Scientist: How does a binder grip a surface where aromatic rings lie among charged side chains? It has to cover the greasy parts without stranding a charge away from water. The target is YneQ, from Bacillales, possibly a single domain of it: MAFGIKKEELNLWKAVVASGEVALLTHYWYDERFPQYNTVTKAGCSNRQKLIRWGKSHGLKEEWLHERECFPHFDLIGKQEEEIVQIERKSNNAVLINGIK

The starting nanobody, numbered sequentially along its chain, is: QVKLQESGGGLVQPGGSLRLSCASSVPLSSDWNVGWYRQAPGKQRELVAGIFDRGIIKYADSVKGRFTISRDDAKNTVFLQMNSLTTEDTAVYYCNAAVIDYSRIYSYWGQGTQVTVSS

Computed backbone of the complex, before any changes:
């Protein structure tokens, strides 16, 4: 269950995503089966093909894409979330909206 | 995919001991979280003990000092040693194995084994 997202951060994420950039927004998440993890990162882009290419560079499969919301996006959790966010802090291929992770 | 089979339940007197086993149909790497959960009639299922990735082991407060979770990777089996049992421990005990793979959660439950603590 995701929670604790700030409205200004979500609005900024939406604006960057709408501009055609890949943007990462991290917020709190809890599941008792995974008490060692407490966040989920939404990675979105209005350009679906750009998001798919970005995802593949991190090992994400196209079929994991969520398309029901305003923008296509991946939801990242667990060990791979940590790894992808750290890579993107160094590479700047995506815009990181907040610094929870 | 992953099948889990619990065994070792039964009827035991208060103060007694039981050892539960959970056999997995496939090897589970250290990335998998494994745990024992229990559900008494009319109650919600609750975590009893878990071995989580990064070597984290957790117990419910009600069982600390009495129960010990362990795993034997060579046998693909998770154990729950239950000592000093009380009637409050009466429940169906379920084994769970769960893992996160990128954006996907995989979770598997056994069928459960009944533990009854009664005079």
């Amino acid at each position: 269950m995701a929670f604790g997202i700030k409205k200004e951060e979500l609005n900024l994420w939406k604006a960057v995503v709408a501009s055609g950039e890949v943007a990462l927004l991290t917020h709190y998440w809890y599941d008792e089966r995974f008490p060692q993890y407490n966040t989920v990162t939404k990675a979105g882009c209005s350009n679906r093909q750009k998001l798919i290419r970005w995802g593949k560079s991190h090992g994400l499969k196209e079929e994991w894409l969520h398309e029901r919301e305003c923008f296509p996006h991946f939801d990242l959790i667990g060990k791979q979330e940590e790894e992808i966010v750290q890579i993107e802090r160094k590479s700047n291929n995506a815009v990181l909206i907040n610094g929870i992770k | 995919q992953v099948k889990l089979q619990e065994s070792g339940g039964g009827l035991v007197q208060p103060g007694g001991s039981l050892r539960l086993s959970c056999a997995s149909s496939v090897p589970l790497s250290s990335d998998w979280n494994v745990g024992w959960y229990r559900q008494a009639p009319g109650k919600q299922r609750e975590l009893v003990a878990g071995i989580f990735d990064r070597g984290i082991i957790k117990y419910a407060d009600s069982v600390k000092g009495r129960f010990t979770i362990s795993r034997d990777d060579a046998k693909n089996t998770v154990f729950l040693q239950m000592n000093s049992l009380t009637t409050e421990d009466t429940a169906v005990y379920y084994c769970n194995a769960a893992v996160i793979d990128y954006s996907r959660i995989y979770s598997y439950w056994g069928q459960g084994t009944q533990v009854t603590v009664s005079s």

Colleague: All the structures and changes in binding here are computed, not measured. The nanobody's CDR1 and CDR2 loops meet the target loop from E32 to Y37. CDR3 covers the target's F34 and reaches W29, W64 and I77.

Scientist: The first round is D53E+V99P+I100V. Is its effect on affinity enhancing, neutral or detrimental?

Colleague: Strongly detrimental, by prediction, so the start remains the running best. In CDR2, D53 hydrogen-bonds to the target's Q36 and Y37, while I100 in CDR3 rests against target F34, Y37, I77 and G78. The variant has no reliable placement. A longer acid, a smaller hydrophobe or proline's backbone constraint could each be responsible.

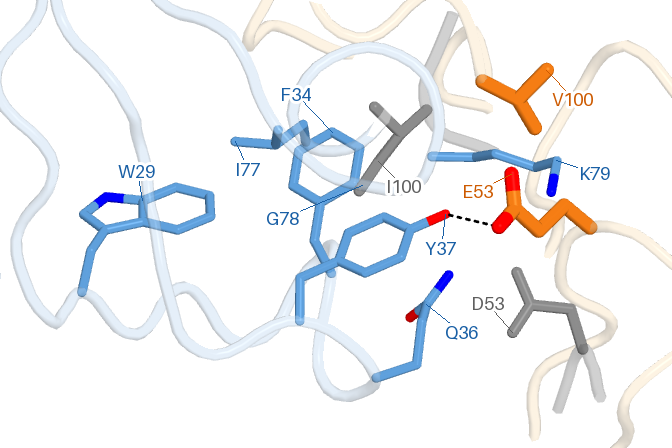
I100V and D53E near target F34, Q36, Y37 and I77, with old side chains gray, new ones orange and target residues blue. Only one of the repeated predictions is pictured each time, with dashes for its possible hydrogen bonds; the text goes by what most predictions agree on, which may be fewer bonds.

Scientist: For N33S+V99R, which way does binding move?

Colleague: Upward in the prediction, making this the running best. In CDR1, serine keeps asparagine's hydrogen bond to the target's R33 backbone and its contact with F34, but gives up the bond to Q36. Position 99 only grazes target F34 either way. A smaller polar group may fit better, though the contacts don't explain the gain.

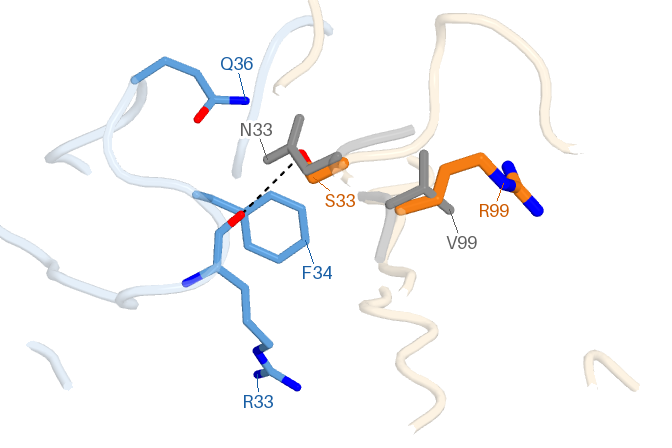
N33S and V99R beside target R33, F34 and Q36.

Scientist: Is S33A+I105V a downgrade from the running best?

Colleague: Yes, a predicted downgrade, and it is dropped. Alanine lacks the hydroxyl that bonds to the target's R33 backbone. Valine at CDR3 position 105 still touches target F34 but falls short of W29 and I77. Either loss could matter.

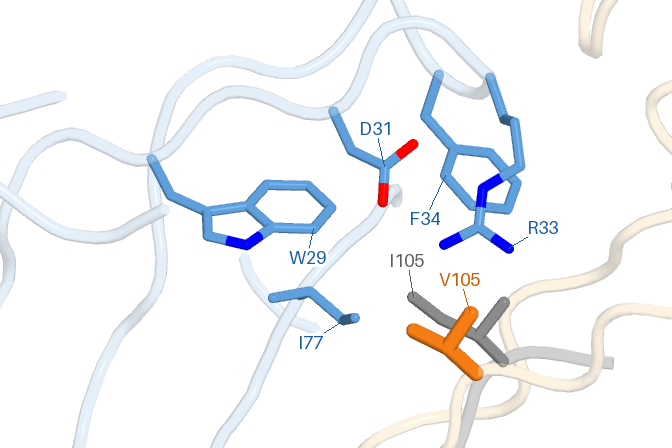
I105V near target W29, F34 and I77.

Scientist: How would you classify D53N+S103Y?

Colleague: As highly detrimental to predicted affinity, so it is set aside. D53, hydrogen-bonded to target Q36 and Y37, loses its charge. A large ring replaces S103, which only skims target W64, D75 and L76. Crowding is plausible, but the modelled complex is too uncertain to tell.

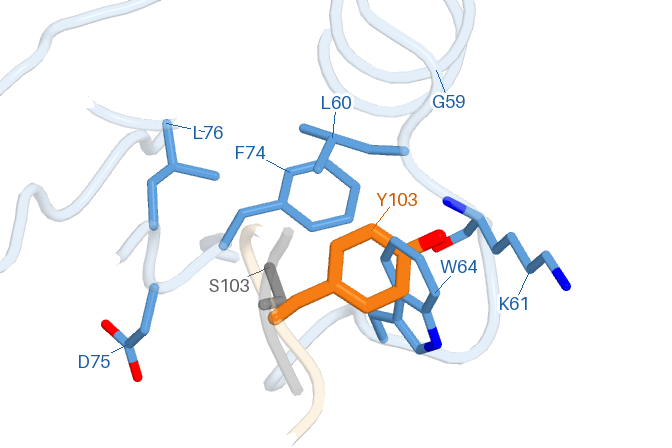
S103Y near target W64, D75 and L76, with the variant laid onto the earlier design's pose.

Scientist: What direction does binding take with D101Y+S107D, both in CDR3?

Colleague: It is predicted to improve, and both substitutions carry forward. Y101 lies against the target's W64, which aspartate hardly reached. At 107, a hydrogen bond to target R33 becomes a salt bridge, although binder A98 loses touch with that arginine. Ring against ring and acid against base both make sense, and the credit can't be divided.

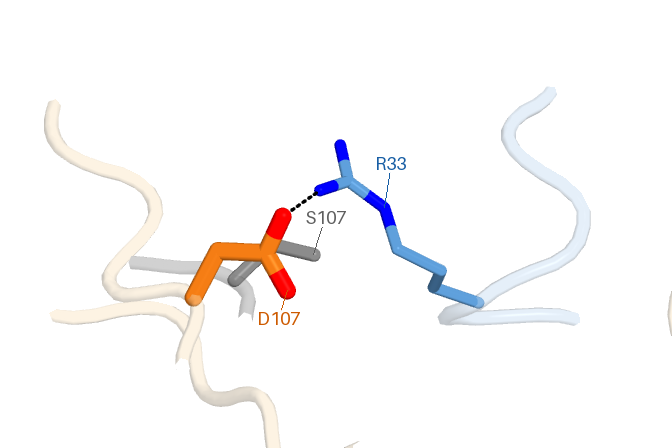
S107D beside target R33.

Scientist: Should Y101N+S103P count as a downgrade?

Colleague: Yes, the prediction is weaker, so the running best stands. Asparagine loses tyrosine's hold on target W64. Proline now touches that tryptophan, apparently without compensating. CDR2 contacts change too, and binder R54 loses its salt bridge to target E82.

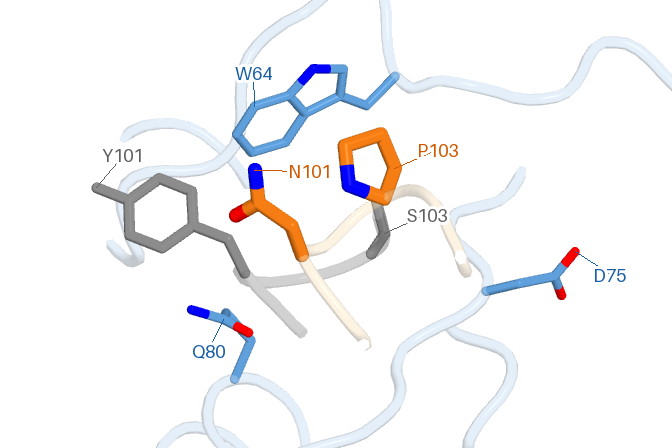
S103P and Y101N near target W64, D75 and Q80.

Scientist: Is F52H+Y102G enhancing, neutral or detrimental?

Colleague: Detrimental in the model, and it is not kept. Histidine in CDR2 retains phenylalanine's contacts with target R33 and P35 and adds a hydrogen bond to the R33 backbone. Glycine gives up tyrosine's contacts with target G59, L60, W64 and Q80, including a backbone hydrogen bond. The cost could lie there or in the more polar ring at 52.

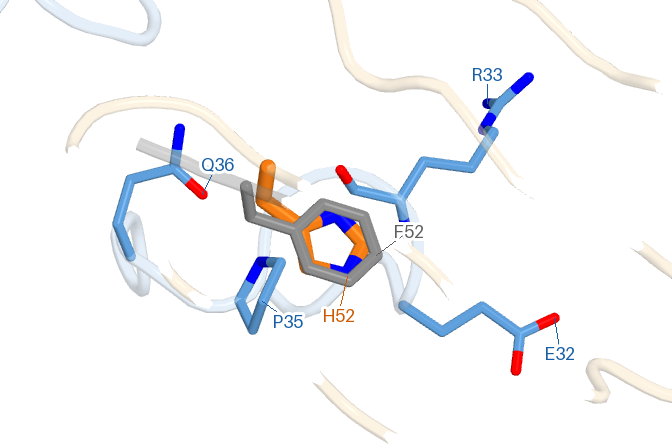
F52H beside target E32, R33, P35 and Q36.

Scientist: Does D53H+I100L move binding up or down?

Colleague: Neither: predicted binding is about level, and the running best stays. Histidine adds hydrogen bonds to the target's Q36 and R33 backbone, while the bridge from binder R54 to target E82 disappears. Leucine keeps target F34, Y37 and I77, missing only G78. That patch seems to accept another hydrophobe of the same size.

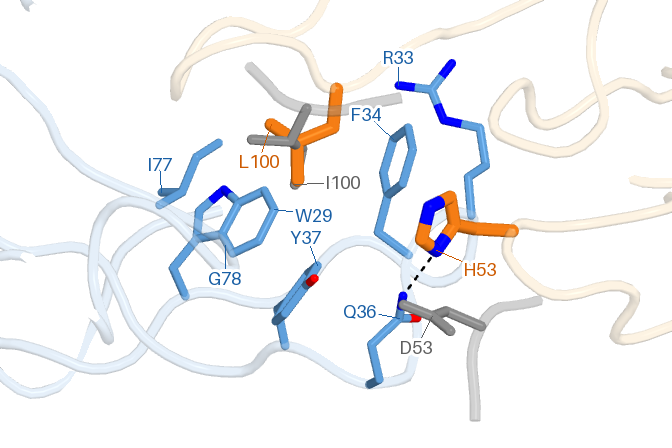
I100L and D53H near target R33, F34, Q36, Y37 and I77.

Scientist: Would S33I+S103G+R104T be a step down?

Colleague: Yes, a large predicted one, and it is discarded. Isoleucine touches target R33 and F34 but cannot make serine's hydrogen bond. Threonine loosens arginine's contact with target W64, and binder R54 again loses target E82. New backbone hydrogen bonds from G103 to target I77 and Q80 apparently fail to offset this.

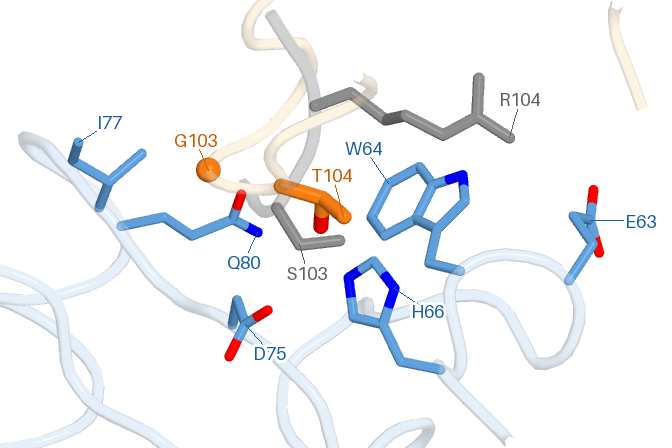
S103G and R104T near target W64, I77 and Q80.

Scientist: How does R99V+Y102G+S103G affect affinity?

Colleague: It enhances predicted affinity and becomes the running best. Position 99 returns to valine, still marginal to the interface. Y102's broad contact is gone, and the glycines only brush target W64, D75 and I77. Elsewhere, binder F52 gains target E32 and binder D53 forms a backbone hydrogen bond with target R33, while the bridge to target E82 is lost. Perhaps paired glycines let CDR3 bend so that the rest seats better. Y102G was also in the weaker F52H variant, so its companions seem to matter.

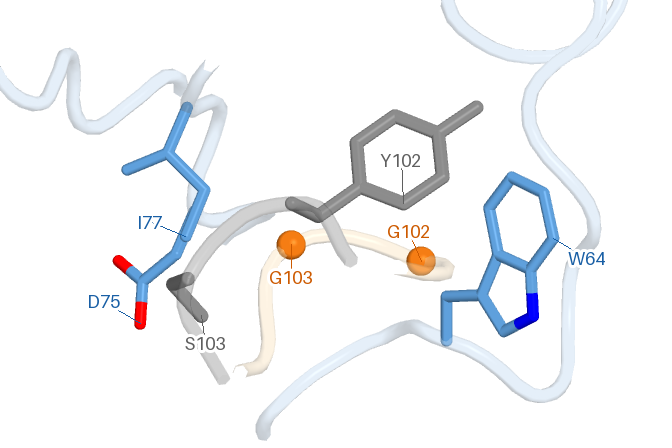
Y102G and S103G near target W64, D75 and I77, with the old binder laid onto the new pose.

Scientist: Which way does binding go with G102Y+D107Q?

Colleague: Sharply downward, as computed, so neither is kept. The restored tyrosine reaches target W64, but neutral glutamine reduces the salt bridge with target R33 to a hydrogen bond. Binder N96 also loses its bond to that arginine, and Y101 its bond to target K61. The missing charge is a plausible cause, as is a stiffer loop.

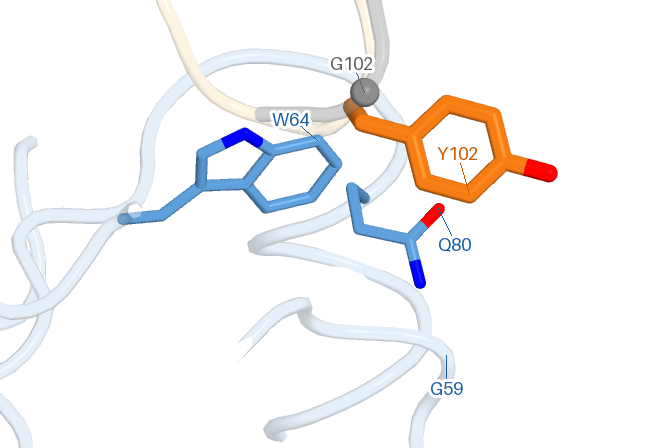
G102Y near target G59, W64 and Q80, with the old binder laid onto the new pose.

Scientist: Is F52G+D107E a downgrade?

Colleague: Yes, by prediction, and the running best holds. Glutamate preserves the salt bridge to target R33, but glycine removes the ring that lay against E32 and R33. The hydrogen bonds from binder D53 and N96 to that arginine also go. I suspect the missing ring, though the longer acid may contribute.

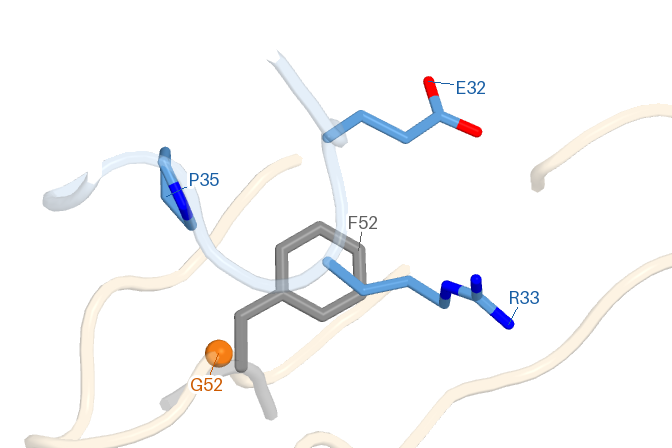
F52G beside target E32, R33 and P35.

Scientist: How do you classify Y101D+G102Y?

Colleague: As detrimental to modelled binding, so it is left behind. Y102 recovers its original contacts with target G59, L60, W64 and Q80. Aspartate at 101, however, loses target W64 and the hydrogen bond to K61. With glycine at 103, the ring appears better placed at 101 than at 102.

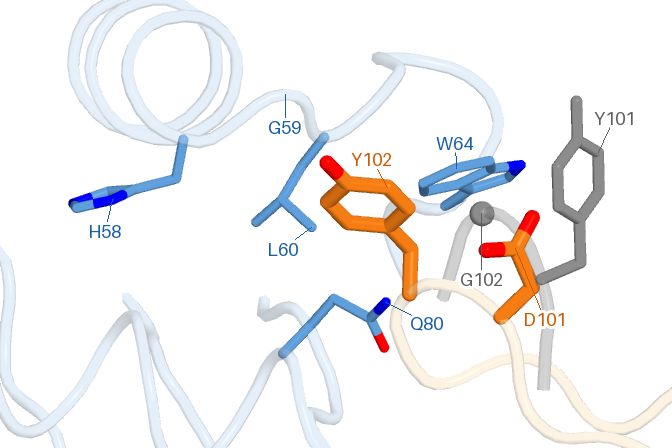
G102Y and Y101D near target G59, L60, W64 and Q80, with the old binder laid onto the new pose.

Scientist: And the direction for S33Q+I100A?

Colleague: Steeply downward in the prediction, leaving the running best unchanged. No dependable binding arrangement emerges. Glutamine may be too long for serine's place against the target's R33 backbone, and alanine is probably too small to cover target F34, Y37 and I77 as isoleucine does.

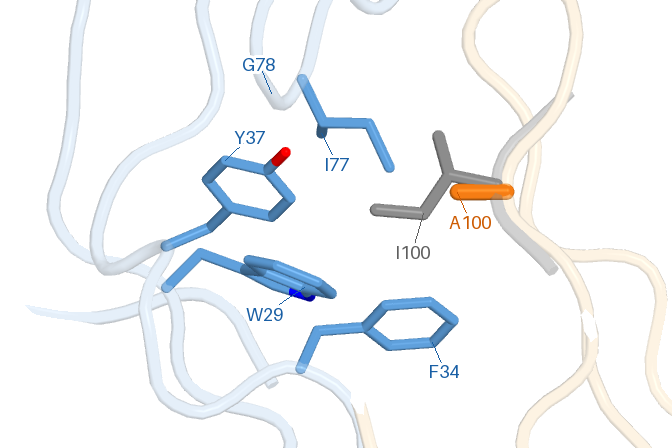
I100A near target F34, Y37 and I77.

Scientist: Does W32Y+F52Y rank below the running best?

Colleague: No, it is a predicted upgrade and takes over. CDR1 position 32 makes no lasting target contact with either ring. Y52 lies against target R33 and P35, where phenylalanine met E32 and R33. Binder D53 loses its backbone bond to target R33, but salt bridges form from binder D31 and D53 to target K79, and from binder R54 to target E82. The benefit may be indirect, through loops repositioned to pair those charges.

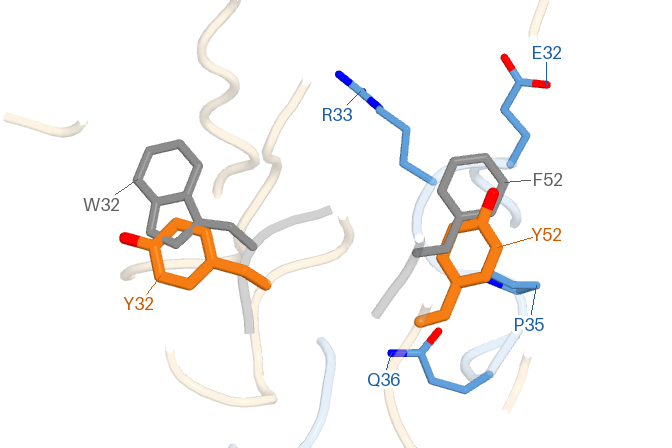
F52Y and W32Y, with target E32, R33, P35 and Q36.

Scientist: Is S33G+D107G enhancing, neutral or detrimental?

Colleague: The model says detrimental, and it is dropped. The hydrogen bond to the target's R33 backbone and the salt bridge to its side chain both vanish, as does the bridge from binder D53 to target K79. Glycine seems a poor trade where a side chain has a polar partner.

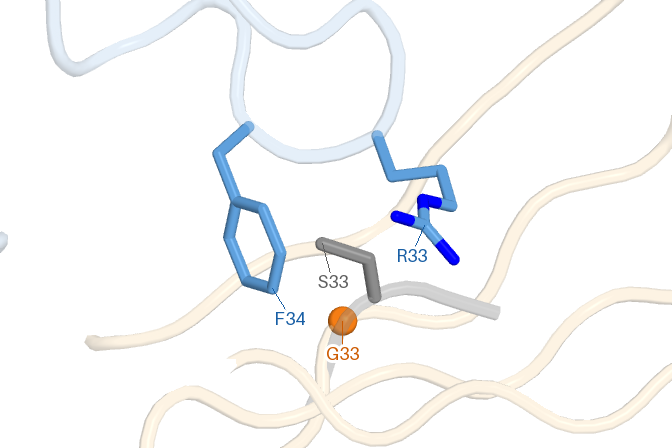
S33G beside target R33 and F34.

Scientist: Where does S33H+R54Y+I100T take binding?

Colleague: Far down, by prediction, so the running best remains. Histidine keeps the bond to the target's R33 backbone, but the binder shifts. Tyrosine touches target K79 in place of arginine's salt bridge to E82. Threonine, smaller and more polar than isoleucine, holds target I77 but loses F34 and Y37. Keeping that hydrogen bond appears insufficient against such losses.

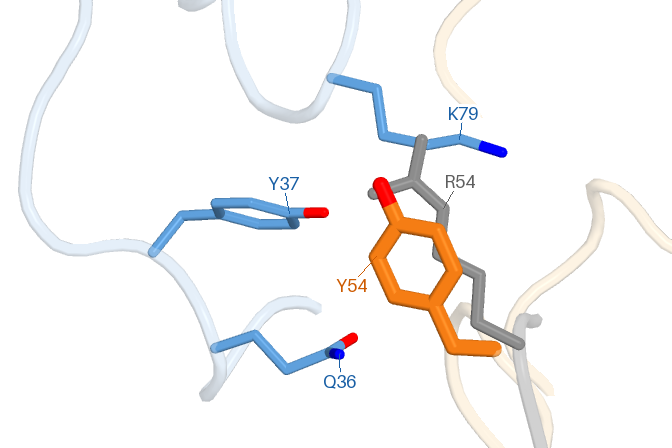
R54Y near target Q36, Y37 and K79, with the old binder laid onto the new pose.

Scientist: Is S33D+R104W+D107Q a downgrade?

Colleague: Yes, a severe predicted one, with no trustworthy pose, and it is not adopted. Aspartate cannot normally donate a hydrogen bond as serine can, and glutamine lacks the charge that paired with target R33. Tryptophan adds bulk where arginine only skims target E63, W64 and H66. Any of these could be responsible.

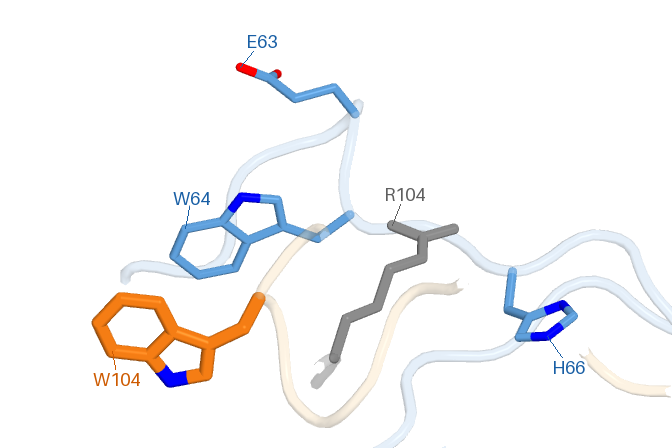
R104W near target E63, W64 and H66.

Scientist: How would you classify Y52F+G103S?

Colleague: As strongly detrimental in the prediction, so the running best stays. Phenylalanine keeps target R33 but trades P35 for E32. Serine, where glycine made only glancing contact, touches target L76 and hydrogen-bonds to Q80 and the I77 backbone. These contacts don't explain so large a drop, though lost glycine flexibility or the missing tyrosine hydroxyl might.

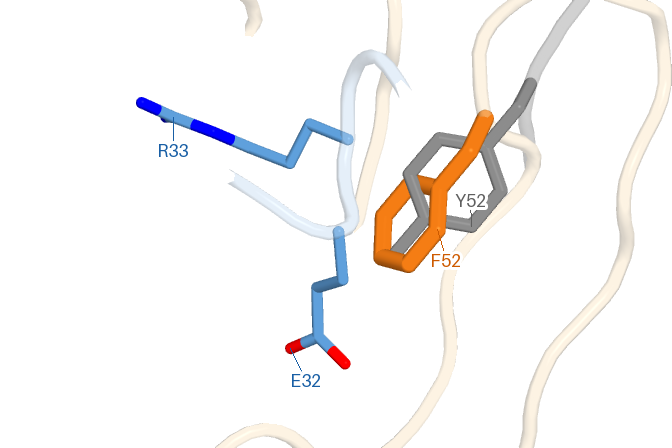
Y52F beside target E32 and R33, with the old binder laid onto the new pose.

Scientist: Which design is best overall?

Colleague: The one carrying W32Y+N33S+F52Y+D101Y+Y102G+S103G+S107D. It is predicted to bind far better than the start, with a confidently modelled interface: QVKLQESGGGLVQPGGSLRLSCASSVPLSSDYSVGWYRQAPGKQRELVAGIYDRGIIKYADSVKGRFTISRDDAKNTVFLQMNSLTTEDTAVYYCNAAVIYGGRIYDYWGQGTQVTVSS

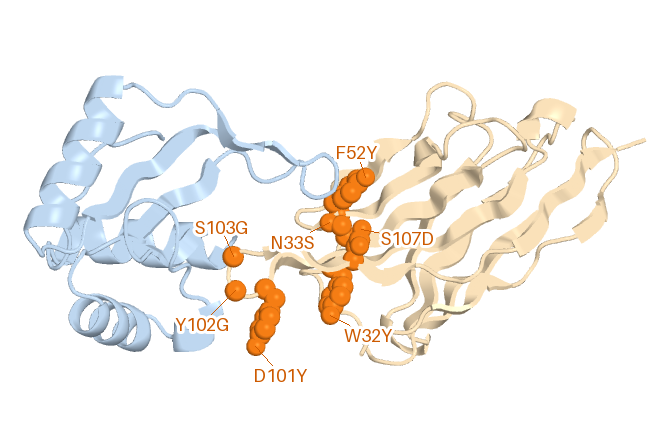
The final complex, with the target pale blue, the binder pale orange and side chains that differ from the start as orange spheres.

Scientist: So what does this target want from a binder?

Colleague: The predictions favor surrounding the target's R33. That takes a small hydrogen-bond donor, serine, at binder position 33 for its backbone, aspartate at 107 for its charge, and a ring at 52, preferably tyrosine, against it and P35.

They also favor covering the target's F34 and its neighbors W29, Y37 and I77 with full-sized aliphatic side chains: isoleucine at binder positions 100 and 105, with leucine apparently tolerated at 100. Tyrosine at 101 suits target W64 and K61, followed by glycines at 102 and 103. At the edge, binder D31 and D53 pair with target K79, and binder R54 with target E82.

The predictions disfavor bulk or a lost hydroxyl at binder position 33, smaller side chains at 100 or 105, removing the ring at 52 or 101, neutralizing 107, and refilling the glycine pair. Every round combines substitutions, so these preferences are inferences, and added contacts alone do not guarantee better predicted binding.